The starting design is a 67-residue minibinder with two helices, set against the DNA repair protein RecO from Candidatus Shapirobacteria.

Target: MRAYKTEGIILKRSNYGEADRLLTIFTKNHGKLRVIAKGVRRITSRRGGNLELFNDVNVYLNCGKNLDSLSEVEVINSFSNWRKDIKSVGVAYYLCELVDKLTAEGQEHYQVFKLLVNSLSRLSERNYTELVVNFEKELITELGFGVPENLKDSQKSLKDYIEQITEKKITSPKIIREIW

Starting binder: QESSDAEKKVWLKIFEKLLKAFQKAIEEFEEAEEEGGDEDEEDEEDFEDEMEMYRDLMFVVYEKINQ

Backbone model:
């Protein structure tokens, strides 16, 4: 098959050349994918706004030798109800960074996908501390790590634990506390 | 009018915090490069992702200040 369609969350993006972007999309059933979106940085691009960070999208992808390429995108949820709230945006960055840094490309994580979609949808409820702590616990449980009993109710302790077991630096939590 | 001024003060304070964090992140990255550490493509991607985050957050605050 040379083309396929999948639902996914846009976790991160980077510039590629003059007019393109490299996207990391956490998909429902195809794992985390890195794909190229051509022409989306042009001022006249109609697809650029559909590929904003955190969007829940359906993407139509063409298989490539190294990278799949984006041919179409449909927005399922742009999360417009919290995009203007700085705390929600900060938390969204944190949740997506966790998923990106803790998951491998191409490894299917359907339960993590559902967790991410549900958590992003609930940012408008503004119960950030409980949402983040629950997300961290469920994420590391789904990824096969144990959650030490003495760390379960502390966002700081869970973030520190996550950095220890993954050996990854997680940058978003510091800024979230300063916005809070 | 006073409420508008008070709101702008809160947002300006948040913007200053974001700017300080942005500047600190740049300083930390530059110090790591000057020490001759083993910087690779992943470290540069992490830095670029962090910079994009700060710029996006500062832009959200900027829009609040100018609404």
């Amino acid at each position: 098959m040379r083309a396929y369609k999948t639902e996914g969350i846009i976790l991160k993006r980077s510039n590629y050349g003059e007019a393109d972007r490299l996207l990391t999309i956490f998909t429902k059933n195809h794992g985390k994918l890195r794909v190229i979106a051509k022409g989306v940085r042009r001022i006249t691009s109609r697809r650029g706004g559909n590929l904003e960070l955190f969007n829940d999208v359906n993407v139509y992808l063409n298989c490539g030798k190294n990278l799949d390429s984006l041919s179409e995108v449909e927005v399922i949820n742009s999360f417009s109800n919290w995009r203007k709230d700085i705390k929600s945006v900060g938390v969204a960055y944190y949740l997506c960074e966790l998923v990106d840094k803790l998951t491998a490309e191409g490894q299917e994580h359907y339960q993590v996908f559902k967790l991410l979609v549900n958590s992003l949808s609930r940012l408008s409820e503004r119960n950030y501390t409980e949402l983040v702590v629950n997300f961290e616990k469920e994420l590391i449980t789904e990824l096969g790590f144990g959650v030490p009993e003495n760390l379960k109710d502390s966002q700081k302790s869970l973030k520190d634990y996550i950095e220890q077991i993954t050996e990854k630096k997680i940058t978003s939590p510091k800024i979230i506390r300063e916005i809070w | 009018q006073e409420s508008s001024d008070a709101e702008k003060k809160v947002w300006l304070k948040i913007f200053e915090k974001l700017l300080k964090a942005f500047q600190k992140a740049i300083e930390e990255f530059e110090e790591a490069e000057e020490e001759g550490g083993d910087e690779d493509e992943e470290d540069e991607e992490d830095f670029e992702d962090e910079m994009e985050m700060y710029r996006d957050l500062m832009f959200v605050v900027y829009e609040k200040i100018n609404q």

The binder's second helix does most of the touching. Its M53, Y54, L57, V60 and V61 cover a largely nonpolar target patch formed by I86, V89, Y93 and I175, and its D56 hydrogen-bonds to Y93. From the first helix, W11 rests on target I86, and L18 on I175 and I179. Nearby, binder E28, E42, E45, D49 and E52 form salt bridges with target K169, K168, R34, K12 and R13, respectively.

All structures and outcomes here are computed by structure prediction, not measured. Every swap is made in the binder and judged against the working design, the best so far.

## Round 1: D46→N

D46→N leaves computed binding about level. The aspartate only grazes target K101, while asparagine hydrogen-bonds to it. Trading a charge for this bond brings no evident benefit, and the swap is not kept.

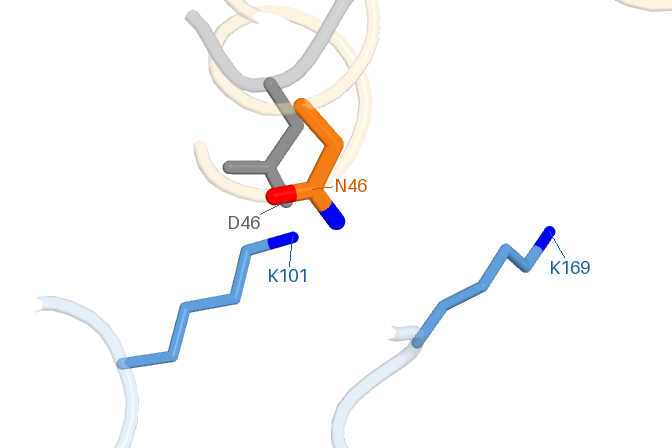
D46→N beside target K101 and K169, with the old side chain gray, the new one orange and target residues blue. Only one of the repeated predictions is pictured each time, with dashes for its possible hydrogen bonds; the text follows the consensus of the predictions, so the two can differ.

## Round 2: E28→N, D46→Y

With E28→N and D46→Y, computed binding goes down. Asparagine lacks the charge that paired E28 with target K169, and tyrosine adds bulk near K101. The variant has no reliable pose, and neither swap can be singled out. Both are dropped.

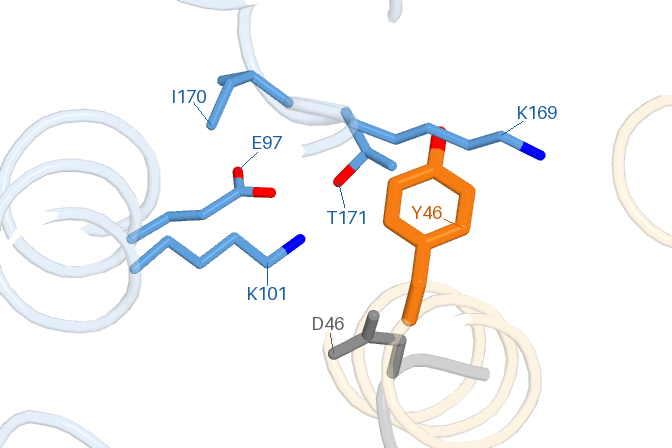
D46→Y with target E97, K101, K169, I170 and T171.

## Round 3: E28→D

Computed binding holds steady after E28→D. Aspartate keeps the charge on a shorter arm, but the pose is too uncertain to show whether it reaches target K169. E28 stays.

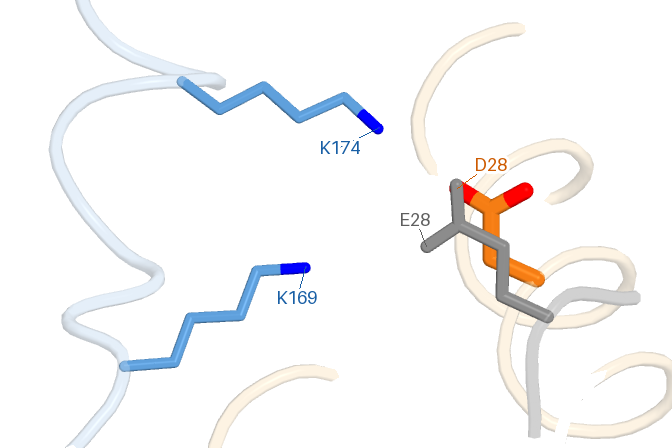
E28→D with target K169 and K174.

## Round 4: L18→R, E42→L

L18→R and E42→L together send computed binding down. One puts a charge where leucine lay against target I175 and I179; the other removes the partner of target K168. Either could be costly, and no dependable pose emerges. Neither is kept.

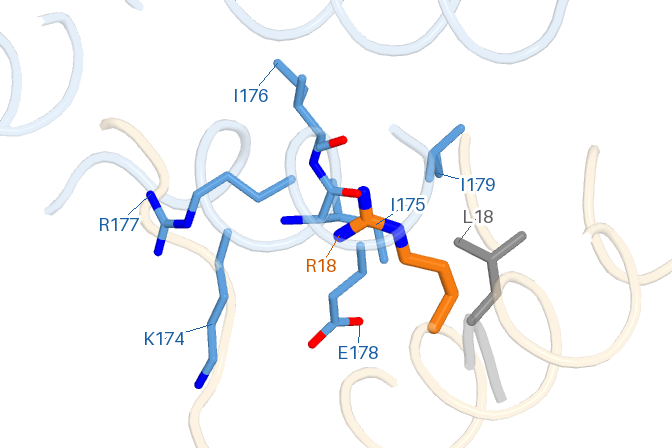
L18→R laid onto the earlier pose, near target I175, E178 and I179.

## Round 5: K17→R

K17→R makes little difference to computed binding. Lysine only brushes target E178. Arginine offers more hydrogen-bond donors with the same charge, but its placement is uncertain, and the starting design stands.

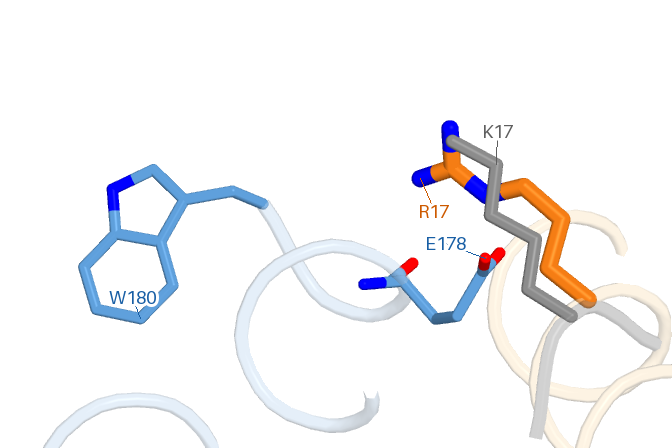
K17→R with target E178 and W180.

## Round 6: E28→Q, E52→I, L57→S

Computed binding goes down under E28→Q, E52→I and L57→S. The glutamates had paired with target K169 and R13, and the leucine had covered V89 and I175. Small, polar serine seems a poor substitute there, though three swaps and an unresolved pose leave the cause open. All are discarded.

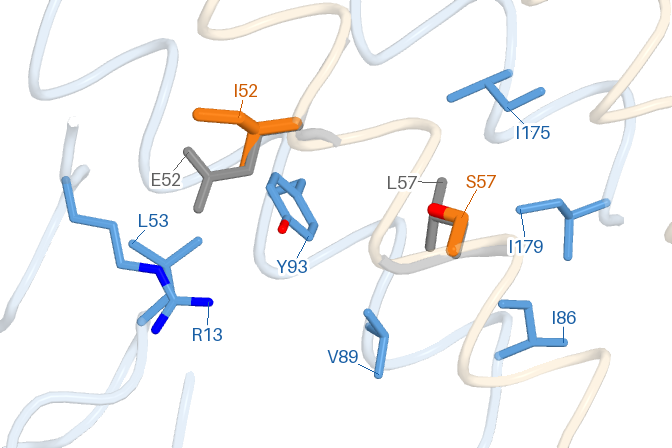
L57→S and E52→I laid onto the earlier pose, near target R13, V89, Y93 and I175.

## Round 7: E42→Y, E52→Q

After E42→Y and E52→Q, computed binding is essentially unchanged. Both remove charges, which had paired with target K168 and R13. This suggests those salt bridges are dispensable, although the new pose is unreliable. The pair is not adopted.

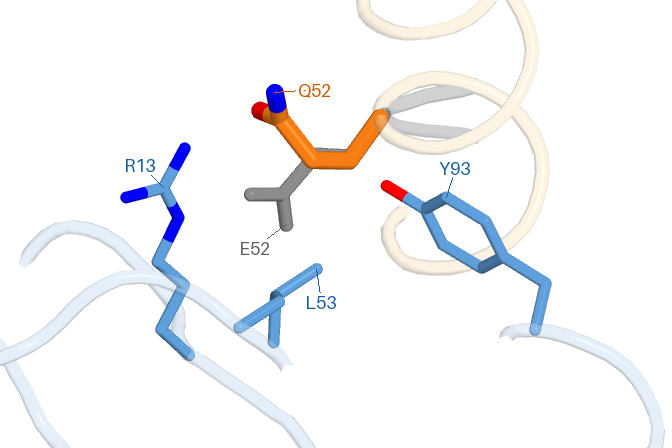
E52→Q with target R13, L53 and Y93.

## Round 8: E28→M, M53→D

Combining E28→M with M53→D brings computed binding down. E28's charge near target K169 goes, as does the methionine nestled among target Y93, S172 and I175. Burying aspartate there would probably be expensive, but the swap is not isolated and the pose is unclear. Both are set aside.

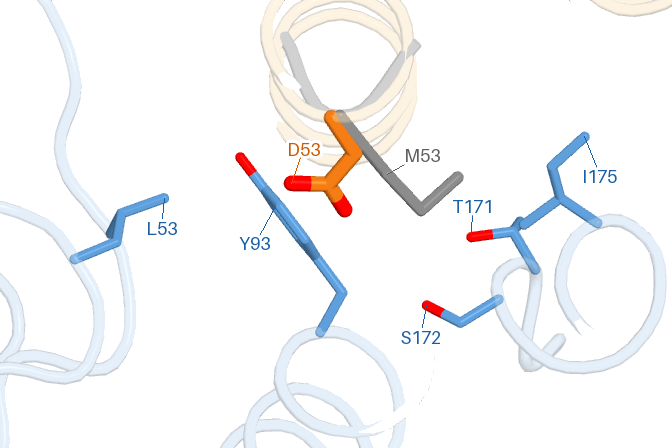
M53→D laid onto the earlier pose, among target Y93, S172 and I175.

## Round 9: L18→D

On its own, L18→D takes computed binding down. No trustworthy pose results, but leucine's neighbors were target I175 and I179, which offer a charge no partner. Together with round 4, this suggests the position favors a nonpolar side chain over either charge. L18 stays.

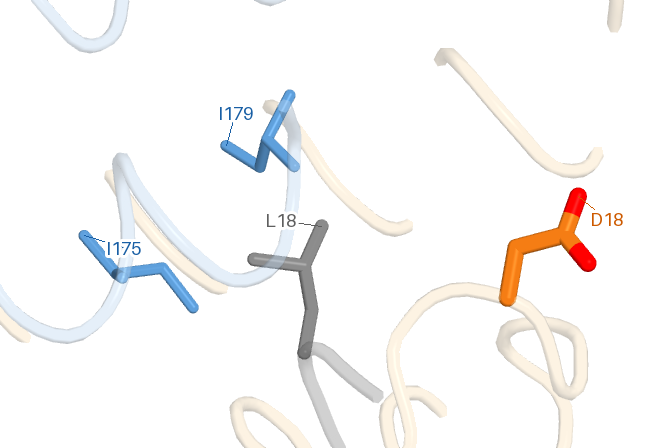
L18→D laid onto the earlier pose, beside target I175 and I179.

## Round 10: D56→E

Computed binding goes down with D56→E. Aspartate both lies against target Y93 and hydrogen-bonds to it. Glutamate has the same charge, so its extra length is the likely problem, though the pose is too doubtful to confirm this. D56 is retained.

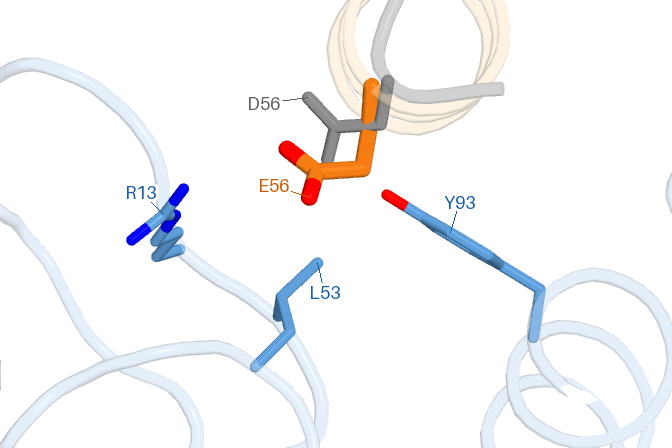
D56→E with target R13, L53 and Y93.

## Round 11: V60→I

V60→I sends computed binding up. Valine contacts target I86, while isoleucine, one carbon larger, also reaches V89. Fuller coverage of the nonpolar patch plausibly explains the gain. This becomes the working design.

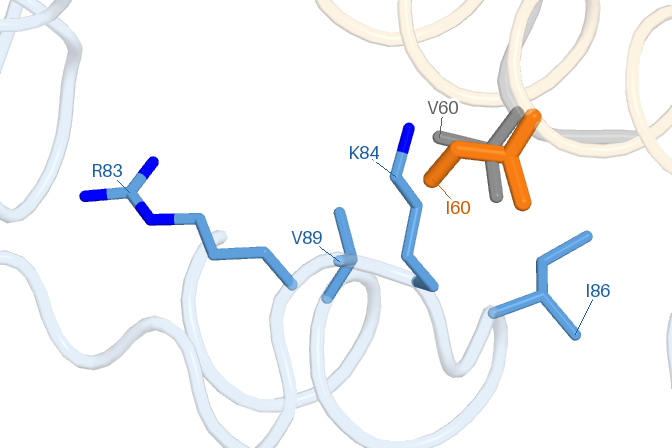
V60→I with target R83, K84, I86 and V89.

## Round 12: D56→T

With D56→T, computed binding stays about the same. Threonine preserves both the hydrogen bond and the packing with target Y93. Alongside round 10, this implies that a short polar side chain matters more here than charge. The working design keeps D56.

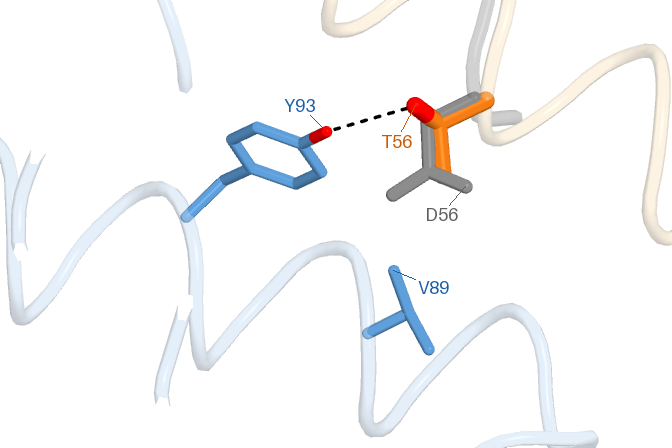
D56→T with target V89 and Y93.

## Round 13: V10→G, W11→Y

Computed binding goes up with V10→G and W11→Y. Position 10 has no stable target contact before or after, and tyrosine loses tryptophan's contact with target I86. Elsewhere, binder I14 meets target I179, while the V61 contact with I86 and the E28 bridge to K169 reappear. Smaller side chains may let the binder settle differently, but neither swap can be credited alone. Both are carried forward.

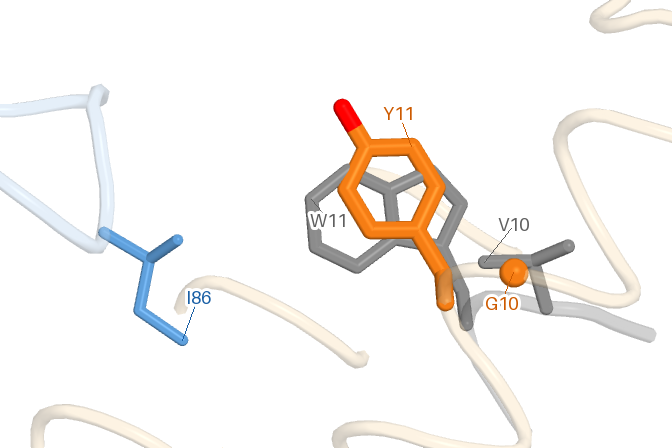
W11→Y and V10→G with target I86.

## Round 14: K17→R, F29→Y, E52→S

Under K17→R, F29→Y and E52→S, computed binding goes up sharply. Arginine keeps the hydrogen bond that lysine by now makes to the backbone of target E178, and also lies against that residue. Position 29 still has no lasting target contact. Serine gives up the bridge to target R13 and just grazes Y93.

Binder L18 and A21 gain contact with E178, as L18 leaves I175. Binder E50 trades target T171 for a salt bridge with K174, and E28 loses K169. The closer fit around E178 may help, but K17→R alone was neutral on the starting design, so the credit belongs to the set. All three join the working design.

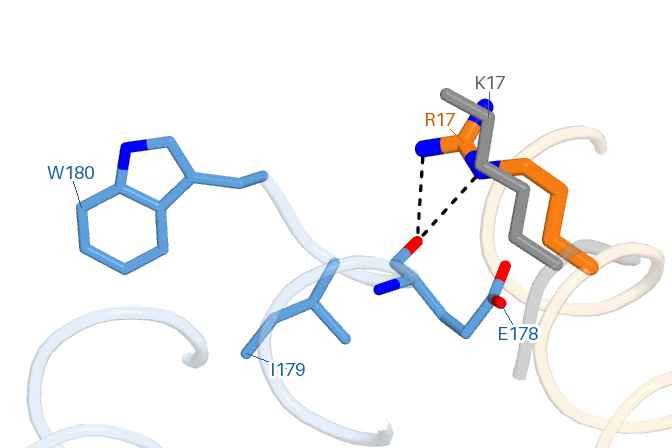
K17→R with target E178, I179 and W180.

## Round 15: D56→T, I60→Q

D56→T with I60→Q drives computed binding down steeply, leaving no credible pose. Threonine was tolerated in round 12, so suspicion falls on glutamine, whose polar amide replaces the hydrocarbon covering target I86 and V89. Neither swap is kept.

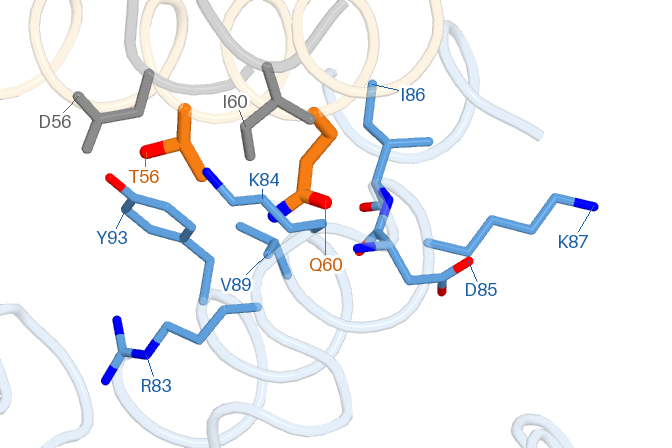
I60→Q and D56→T laid onto the earlier pose, near target I86, V89 and Y93.

## Round 16: D46→E

Computed binding hardly moves after D46→E. In the working design, D46 now forms a salt bridge with target K101. Glutamate keeps it but also approaches the like-charged target E97, which may cancel any benefit of longer reach. D46 stays.

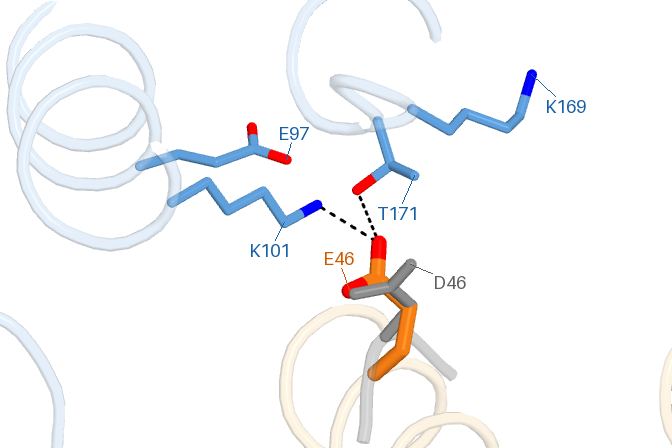
D46→E with target E97, K101, K169 and T171.

## Round 17: D46→Q, D49→H, S52→V

With D46→Q, D49→H and S52→V, computed binding goes a long way down. Glutamine replaces the bridge to target K101 with glancing contacts. Histidine lies against target K12, L53 and Y93 but loses the bridge to K12, while valine, like serine, only skims Y93.

Binder E48 gains target S14 and N15, and E50 regains T171, but L18 and A21 leave E178 and E45 loses K12. Removing two acids beside target lysines is a plausible cause, though no swap is isolated. All are dropped.

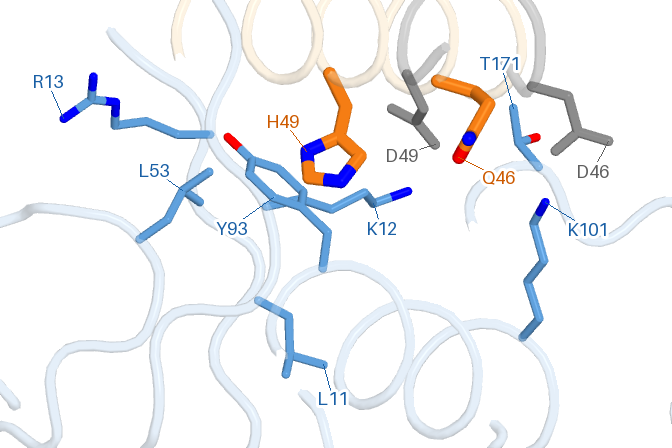
D49→H and D46→Q with target K12, L53, Y93 and K101.

## Round 18: E33→K, V61→A

E33→K and V61→A move computed binding up. Position 33 makes no persistent target contact either way, and alanine retains only a light touch on target I86. Binder D46 switches from target K101 to K12, nearing the like-charged D100. Binder E45 and D49 lose their bridges to K12, and E45 meets target L22. These contacts do not clearly explain the gain. Both swaps are kept.

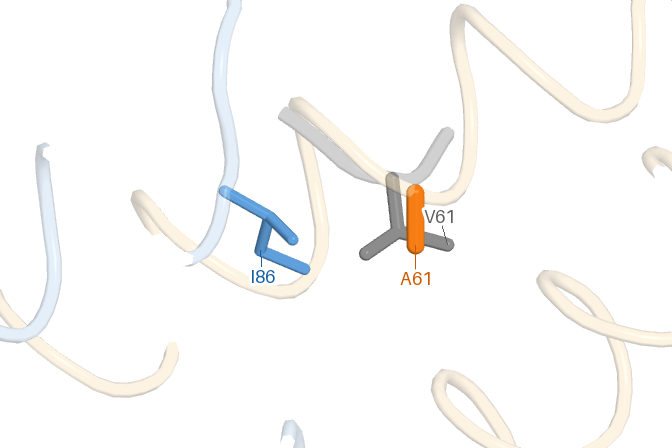
V61→A with target I86.

## What the target favors

The best design overall comes from round 18 and carries V10→G, W11→Y, K17→R, F29→Y, E33→K, E52→S, V60→I and V61→A. Its computed binding is far above the start, and its interface is predicted with confidence.

Final binder: QESSDAEKKGYLKIFERLLKAFQKAIEEYEEAKEEGGDEDEEDEEDFEDEMSMYRDLMFIAYEKINQ

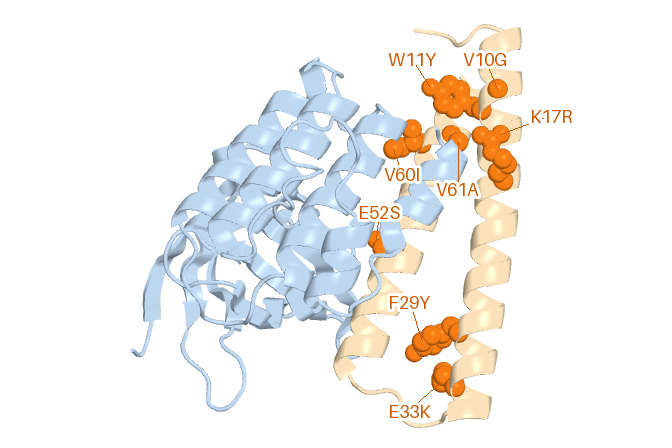
The final complex, with the target pale blue, the binder pale orange and the changed side chains as orange spheres.

The predictions favor a nonpolar core, with binder I14, L18, M53, Y54, L57 and I60 covering target I86, V89, Y93, I175 and I179. Isoleucine is preferred to valine at binder position 60, while alanine suffices at 61. Position 56 suits a short polar side chain, aspartate or threonine, that hydrogen-bonds to target Y93.

At the edges, the favored design holds target E178 with R17 and sets acids at 41, 42, 45, 46 and 50 against target R34, K168, K12 and K174. Individual salt bridges appear negotiable, since positions 42, 46 and 52 can lose their charge without a predicted penalty in some variants.

The predictions argue against a charge at binder position 18 and the longer glutamate at 56. On the weaker evidence of combined swaps, they also discourage charged or polar side chains at 53, 57 and 60, and removing the acids at 46 and 49 together.